# Antibody Fv variants against a Tumebacillus metal ABC transporter ATPase

Target, the metal ABC transporter ATPase from Tumebacillus (possibly a single domain of it): MFPFLIGRRVYSMMKKYQIEILNHQPGRIELYSPMWKDSDEMSELLTQFDKEPGLHNIAFAKREGTLQISFDEALTKDYARLEQWMQRLEQFGRNR

Starting Fv, with heavy and light chains each numbered sequentially: VH: EVQLVESGGGLVQPGGSLRLSCAASGFTFGLQGTVWVRQAPGKGLEWVAFIFIIIYFEYYADTMKGRFTISRDNSKNTLYLQMNSLRAEDTAVYYCTRALFPDNLFDVWGQGTLVTVSS VL: DIQMTQSPSSLSASVGDRVTITCSASSSDDEIYWYQQKPGKSPKPWIYRDSNLASGVPSRFSGSGSGTDFTLTISSLQPEDFATYYCQHLDTTDSTFGQGTKVEIK

Folding the sequences together gives this model.
Amino acid sequence: MFPFLIGRRVYSMMKKYQIEILNHQPGRIELYSPMWKDSDEMSELLTQFDKEPGLHNIAFAKREGTLQISFDEALTKDYARLEQWMQRLEQFGRNR
Amino acid sequence: EVQLVESGGGLVQPGGSLRLSCAASGFTFGLQGTVWVRQAPGKGLEWVAFIFIIIYFEYYADTMKGRFTISRDNSKNTLYLQMNSLRAEDTAVYYCTRALFPDNLFDVWGQGTLVTVSS
Amino acid sequence: DIQMTQSPSSLSASVGDRVTITCSASSSDDEIYWYQQKPGKSPKPWIYRDSNLASGVPSRFSGSGSGTDFTLTISSLQPEDFATYYCQHLDTTDSTFGQGTKVEIK
Repeated sequence: MFPFLIGRRVYSMMKKYQIEILNHQPGRIELYSPMWKDSDEMSELLTQFDKEPGLHNIAFAKREGTLQISFDEALTKDYARLEQWMQRLEQFGRNR
Repeated sequence: EVQLVESGGGLVQPGGSLRLSCAASGFTFGLQGTVWVRQAPGKGLEWVAFIFIIIYFEYYADTMKGRFTISRDNSKNTLYLQMNSLRAEDTAVYYCTRALFPDNLFDVWGQGTLVTVSS
Repeated sequence: DIQMTQSPSSLSASVGDRVTITCSASSSDDEIYWYQQKPGKSPKPWIYRDSNLASGVPSRFSGSGSGTDFTLTISSLQPEDFATYYCQHLDTTDSTFGQGTKVEIK
């Protein structure tokens, strides 16, 4: 994965899905999207990550459209795995 | 006005350490990337380290292997470059620049801070 | 390791001349960026993703190319164009800057 392109991909995904960052800190991020409210598709996507190593807690408040993720800080340096996750998210979004 | 200001450069002996600062004003570090780029005297540009703060993504050029680390102080809107085990070839002006997405253009540059590694 | 080769290393030209700087990459998937740097100053963004002019760049500048070969062209050189121009490639695996081309005005 090329480091300068990861930001473009994240930016594009956030724009496409109207994702806003509510809070971020080492090992934790909180997100919101109006498109996630009452979304069965979002719930389905999240099951793909239920047993993913390095992700500790994924809390989706379906009615509010908010998502909280806790993760190992070392995960940010596992570039091959980050690339695999980005590809899964991009493929899932294209099927919509 | 959007600005980046580097500081912390100076004269240091080989094997020494130095911490550079990059202070942002007119914007908050977030969805942009930040890149440290250096320029040895009379030479071209060389990227050193990249951080995409929102996911705490850090990536370093191979030539900095294990010697340089980025850190952040959110209360000061400031990024740091910790440089250890410095060598004469690390002598350069160090720039902090913003990588603007989605175009990936380094659009805002600081004035640079000079690091001289010499006996 | 991907190499970027800029040509020429330096050139001298008169006001009004057409100037072309080339940048060759080892990979055909490259996006090419250009930066202008004047002596004693920080680099400035100039051209991004091959052919798009950064904000404030005069229309006498253009970028072109495909595959591995890219150019920056100044259609009518002006005194304020004295600077060093750096190309930078980006691809899925690597990024490097070219060594620079110094443009001197006679």

Nothing was measured experimentally, and all structures and effects on binding are computed predictions.

## 1. Heavy F101N, heavy P102A, light D94K

This variant ranked lower than the starting design, which remained the reference (the best design so far). In CDR-H3, heavy F101 had rested against target G7 and Y11, while heavy P102 met Y11 and hydrogen-bonded to R8 through its backbone. Light D94, in CDR-L3, had only grazed target F2. The variant could not be placed reliably on the target, so its contacts offered no explanation.

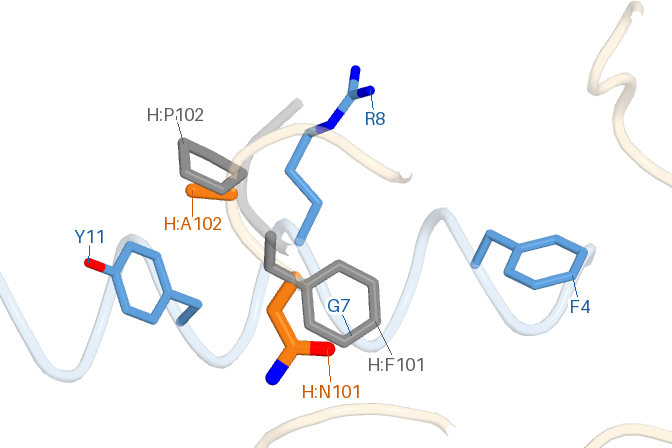
Heavy F101N and P102A near target G7, R8 and Y11, with old side chains in gray, new ones in orange and target residues in blue. These views use one predicted model apiece and draw its polar contacts as dashes; the description keeps to bonds found in a majority of the models.

## 2. Heavy I53D

The swap was predicted to boost binding and became the reference. Both residues at this CDR-H2 position only brushed target H24, and a backbone hydrogen bond from heavy Y56 to target T76 disappeared, so the contacts did not explain the gain. A hydrophobic side chain with little to bury against may have been better replaced by a small polar one.

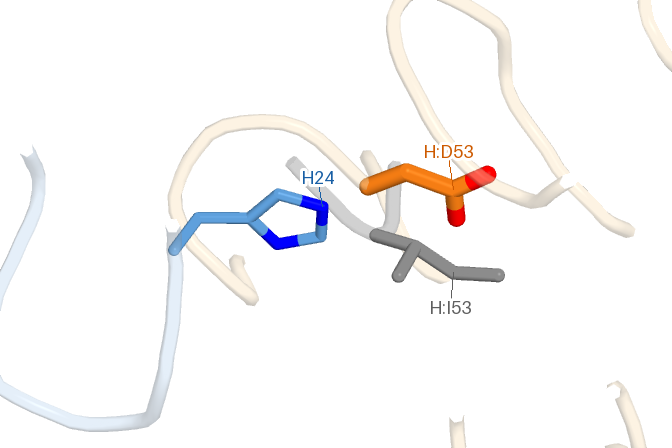
Heavy I53D beside target H24.

## 3. Heavy D53E, heavy F57M, heavy F106Y

The predicted effect was negative, and the reference was kept. Heavy E53 gained packing and a backbone hydrogen bond with target H24. However, heavy M57 exchanged the phenylalanine's contacts with target T76, Y79 and L82 for one with P3, and heavy Y106 in CDR-H3 largely withdrew from target F4. Light T92 also lost its backbone hydrogen bond to target F2. The reduced aromatic packing plausibly outweighed the gains.

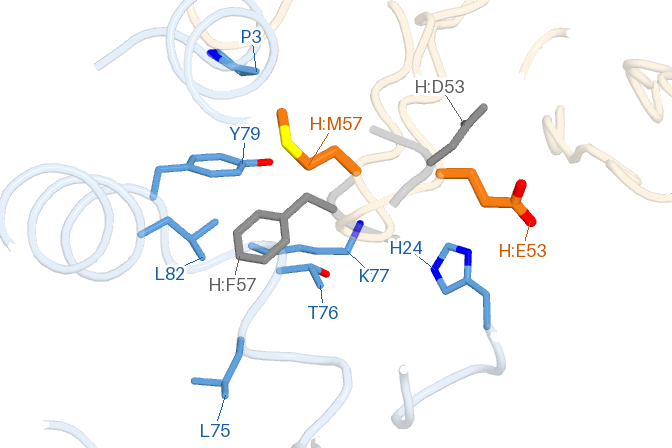
Heavy F57M and D53E with target P3, H24, T76, Y79 and L82.

## 4. Heavy F57M, heavy Y59D, light D94W

The variant ranked worse and was dropped. Heavy M57 again left target T76, Y79 and L82, settling on P3 and I6. Nearby in CDR-H2, heavy D59 hydrogen-bonded to target Y79 but gave up the tyrosine's packing on P3. Light W94 found no lasting partner. A flexible methionine and a short acid may have covered this nonpolar surface less well than the rings they replaced.

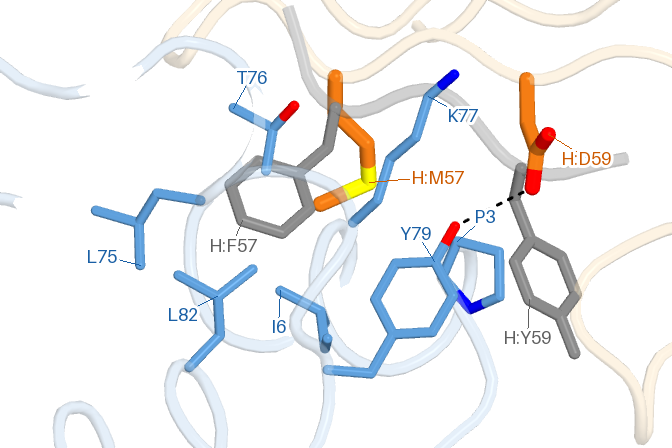
Heavy F57M and Y59D with target P3, I6, T76, Y79 and L82.

## 5. Heavy Y56L, heavy F106I, light T92Y

These swaps were predicted to diminish binding, leaving the reference unchanged. In CDR-H2, heavy Y56 had lain against target Q25 and P26, whereas leucine met H24 instead. Heavy I106 lost steady contact with target F4. Light Y92, in CDR-L3, kept the threonine's packing on target L5 and backbone hydrogen bond to F2. The removal of the heavy-chain rings was therefore the likelier cause, although neither was tested alone.

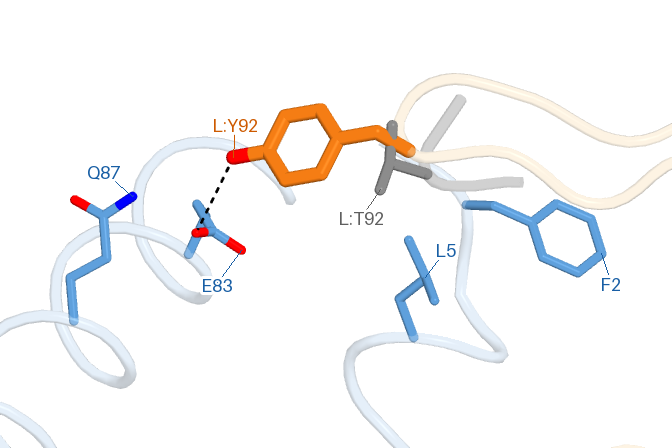
Light T92Y near target F2 and L5.

## 6. Heavy P102K

This single swap ranked lower and was not retained. Lysine still lay against target Y11 but lost the backbone hydrogen bond to R8, and heavy N104 no longer packed against target F4. Proline restricts backbone motion and may have held CDR-H3 in a shape suited to the target helix. A positive charge near target R8 could have added to the cost.

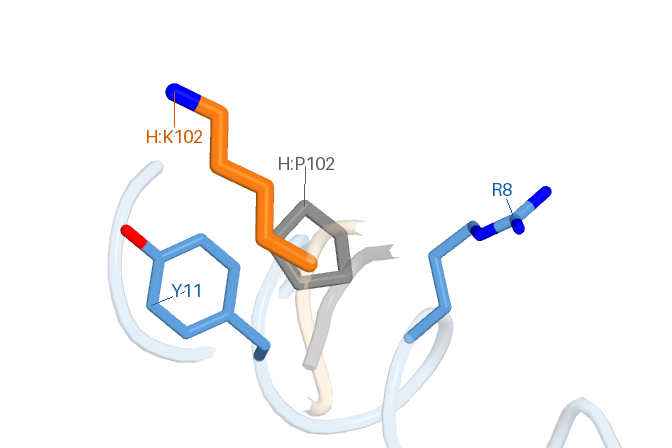
Heavy P102K beside target R8 and Y11.

## 7. Heavy E58W, heavy P102Q

The predicted effect was strongly negative, so the reference stood. Heavy E58, in CDR-H2, had formed a salt bridge with target K77 and a backbone hydrogen bond with T76. Tryptophan could not supply that charge, and glutamine removed the proline facing target R8 and Y11. Either could have mattered, but no dependable binding geometry emerged to distinguish them.

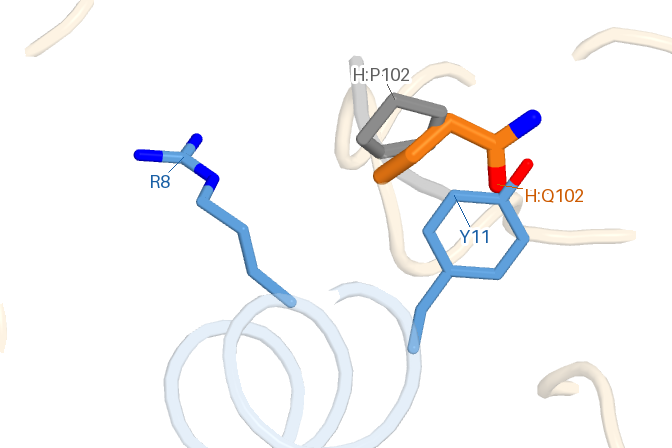
Heavy P102Q beside target R8 and Y11.

## 8. Heavy D53E, heavy F101K, light D94S

This combination ranked far worse and was discarded. Heavy D53 and light D94 had made only marginal contact, whereas heavy F101 had covered target G7 and Y11. Lysine there may have been disfavored by the neighboring target R8, but the modelled complex was too uncertain to confirm this.

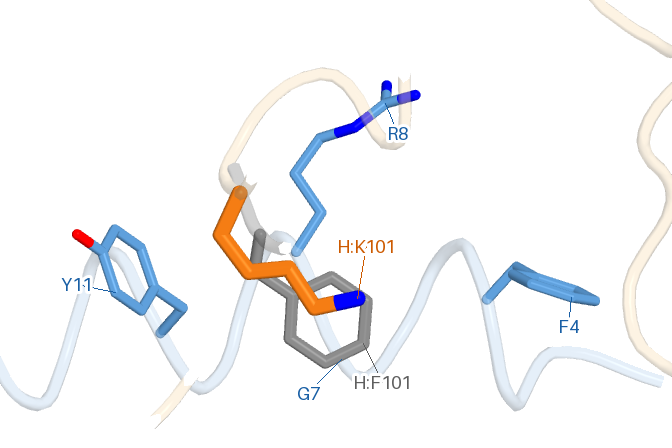
Heavy F101K near target G7, R8 and Y11.

## 9. Light T92R

The predicted effect was essentially neutral, and the reference was not replaced. Arginine preserved the packing on target L5 but lost the backbone hydrogen bond to F2. Its long aliphatic stem could apparently stand in for threonine, and that bond seemed dispensable.

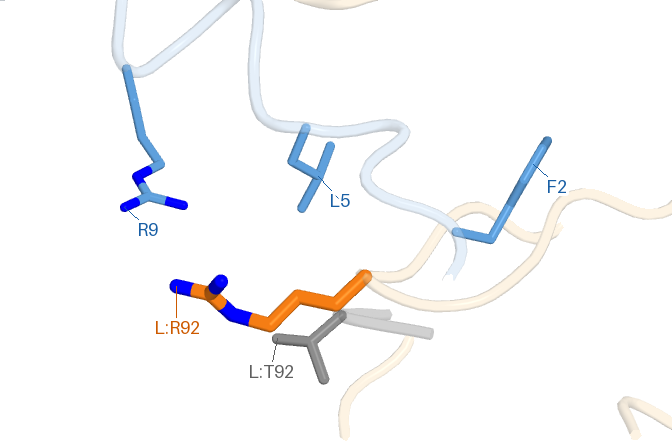
Light T92R with target F2, L5 and R9.

## 10. Heavy G33F, light T92R

The pair ranked higher and was carried forward as the reference. Heavy G33, in CDR-H1, had made no persistent contact, while the new phenylalanine packed against target F4. Light R92 this time kept the backbone hydrogen bond to target F2 and lost contact with L5. Because light T92R alone had been neutral, the gain most likely came from the ring filling space beside a hydrophobic target side chain.

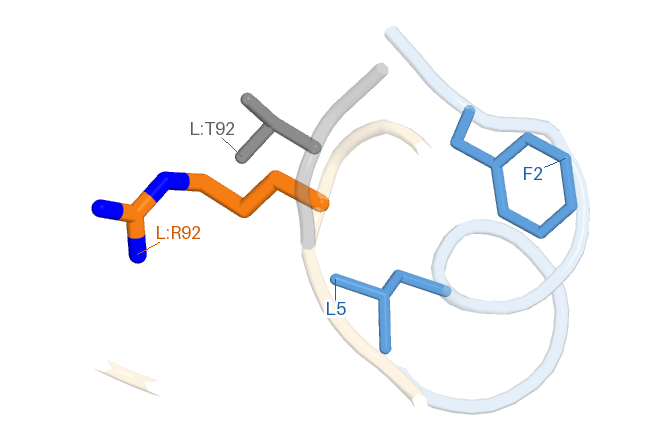
Light T92R beside target F2 and L5.

## 11. Heavy Y56F, heavy F101A, light D94G

Together these swaps were predicted to boost binding, and all passed into the new reference. Heavy F56 retained the tyrosine's contacts with target H24, Q25 and P26, suggesting that the hydroxyl was unnecessary. Heavy A101 stayed on target G7 but released R8 and Y11, while heavy F33 extended its packing to target I6 and G7. Light G94 brushed target P3 and F4 instead of F2. Alanine may have made room for heavy F33 against the helix, although no swap could be credited individually.

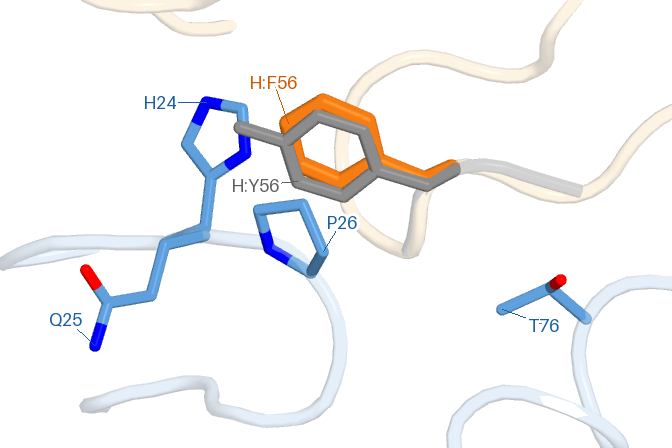
Heavy Y56F with target H24, Q25 and P26.

## 12. Heavy I55L, heavy P102K

The variant ranked much lower, and the reference was kept. Heavy L55, in CDR-H2, met target L82 as isoleucine had. Heavy K102 retained contact with target Y11 and, this time, the backbone hydrogen bond to R8, but no longer packed on R8. Heavy F33 and F52 both lost target I6. That bond was thus not sufficient, consistent with a role for proline's shape, though the leucine may also have contributed.

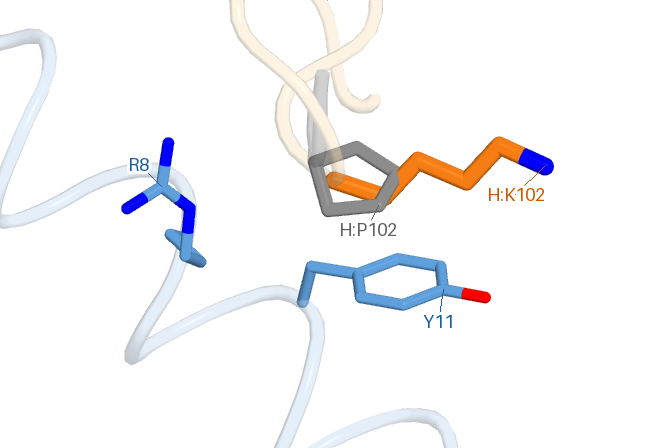
Heavy P102K next to target R8 and Y11.

## 13. Heavy L31V, heavy F33I, heavy P102D

These swaps were predicted to diminish binding sharply and were not adopted. In CDR-H1, heavy L31 had covered target V10, Y11 and M14, but the shorter valine only skimmed Y11 and I21. Heavy I33 lost the ring's packing on target F4, I6 and G7, keeping just a faint contact with G7. Heavy D102 scarcely reached target R8 despite their opposite charges. Weaker packing along the helix probably outweighed the contacts gained by CDR-H2.

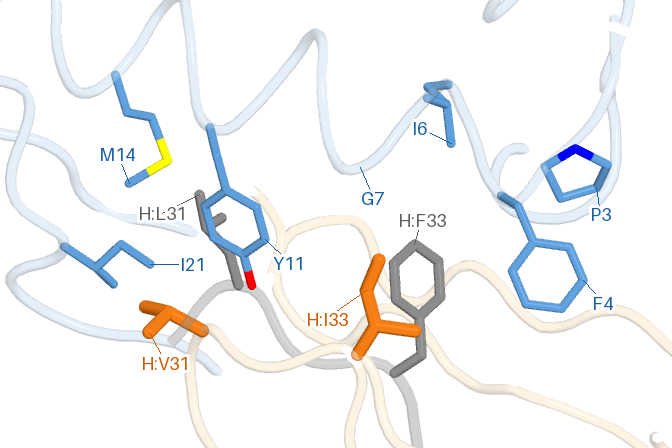
Heavy L31V and F33I with target F4, I6, G7, Y11, M14 and I21.

## 14. Heavy G30L, heavy I55L

The pair ranked far worse, leaving the reference in place. Heavy L30, in CDR-H1, packed against target I21 and H24, where glycine had only grazed I21. Heavy L55 moved from target L82 to F71, and heavy F57 and E58 both lost their packing on target K77. Losing glycine's backbone freedom or isoleucine's β-branching may have disturbed the loops, but the contacts did not clearly account for so large a drop.

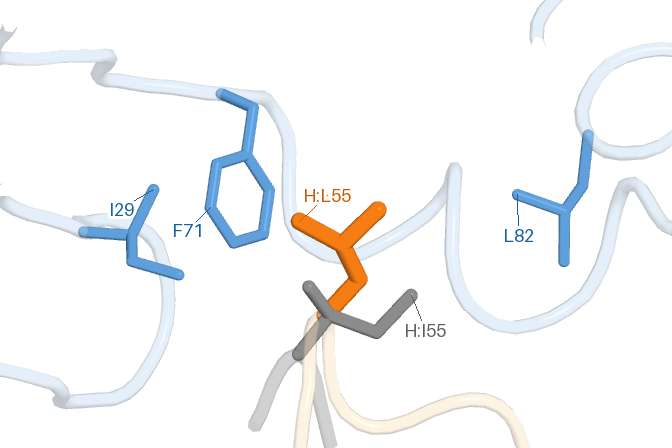
Heavy I55L near target I29, F71 and L82.

## 15. Light L90K

The predicted effect was negative, and the leucine was retained. Lysine at this CDR-L3 position still lay against target F4, which also gained contacts with heavy A99 and N104, while heavy F33 lost target I6. Placing a charge among the nonpolar residues around target F4 probably carried a desolvation cost that the added packing could not repay.

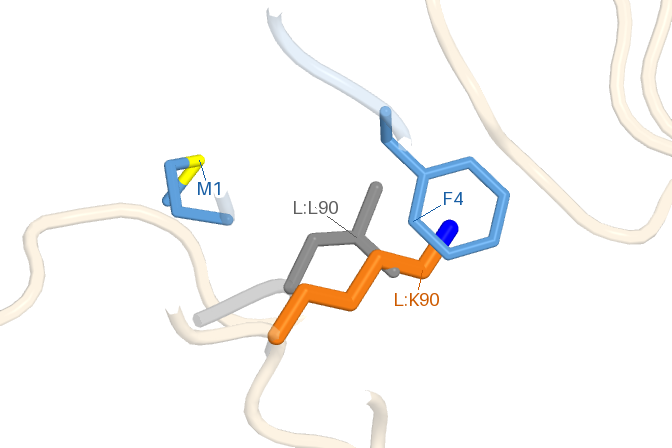
Light L90K beside target M1 and F4.

## 16. Heavy I55L, heavy E58I, light G94D

This variant ranked much lower and was set aside. Heavy L55 only brushed target T76 and L82. Heavy I58 lost the glutamate's backbone hydrogen bond to target T76 and its packing on K77, and light D94 made no sustained contact. Heavy D53 and F56 also lost interactions with target H24, suggesting a general loosening of CDR-H2 that could not be traced to one swap.

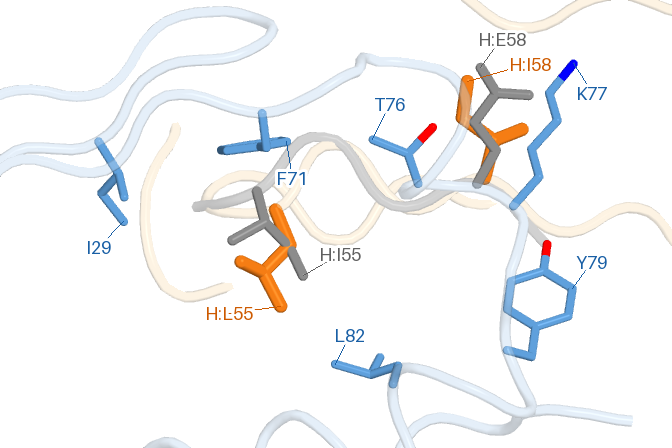
Heavy I55L and E58I with target T76, K77, Y79 and L82.

## Final design and target preferences

Variant 11 was the best overall, ranking far higher than the starting design with a confidently predicted interface. It carried heavy G33F, I53D, Y56F and F101A, and light T92R and D94G.

Final sequence: VH: EVQLVESGGGLVQPGGSLRLSCAASGFTFGLQFTVWVRQAPGKGLEWVAFIFDIIFFEYYADTMKGRFTISRDNSKNTLYLQMNSLRAEDTAVYYCTRALAPDNLFDVWGQGTLVTVSS VL: DIQMTQSPSSLSASVGDRVTITCSASSSDDEIYWYQQKPGKSPKPWIYRDSNLASGVPSRFSGSGSGTDFTLTISSLQPEDFATYYCQHLDRTGSTFGQGTKVEIK

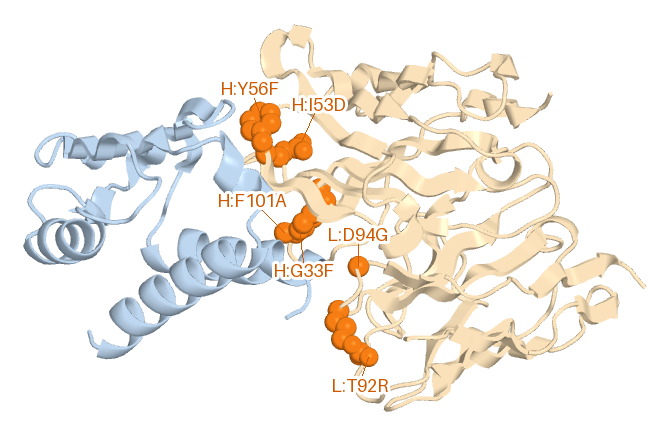
The final complex, with the target in pale blue, the binder in pale orange and side chains that differ from the start as orange spheres.

The predictions favored close nonpolar packing along the target's N-terminal helix. Target F4 was surrounded by heavy F33, V35, W47, F50 and F106 and light L90, which argued for aromatic or aliphatic side chains there and against a charge at light 90. Farther along, heavy F52 met target I6, G7 and V10, and heavy L31 reached V10, Y11 and M14. Alanine sufficed at heavy 101 alongside heavy F33, but every variant replacing heavy P102 ranked lower. Target R8 formed a salt bridge with light E31 and already lay near light R49, so further positive charge nearby appeared unpromising.

In CDR-H2, the predictions favored aspartate over isoleucine at heavy 53 beside target H24, an aromatic ring at heavy 56 over H24–P26, and rings at heavy 57 and 59 against Y79. They also supported keeping heavy I55 against target L82 and heavy E58 beside target K77, although that evidence, like the evidence for the rings, came only from combined swaps. Light 92 tolerated arginine, and bulk at light 94 brought no evident benefit. Overall, the predictions favored filling the space beside target F4 while avoiding buried charges and swaps likely to reshape the heavy-chain loops.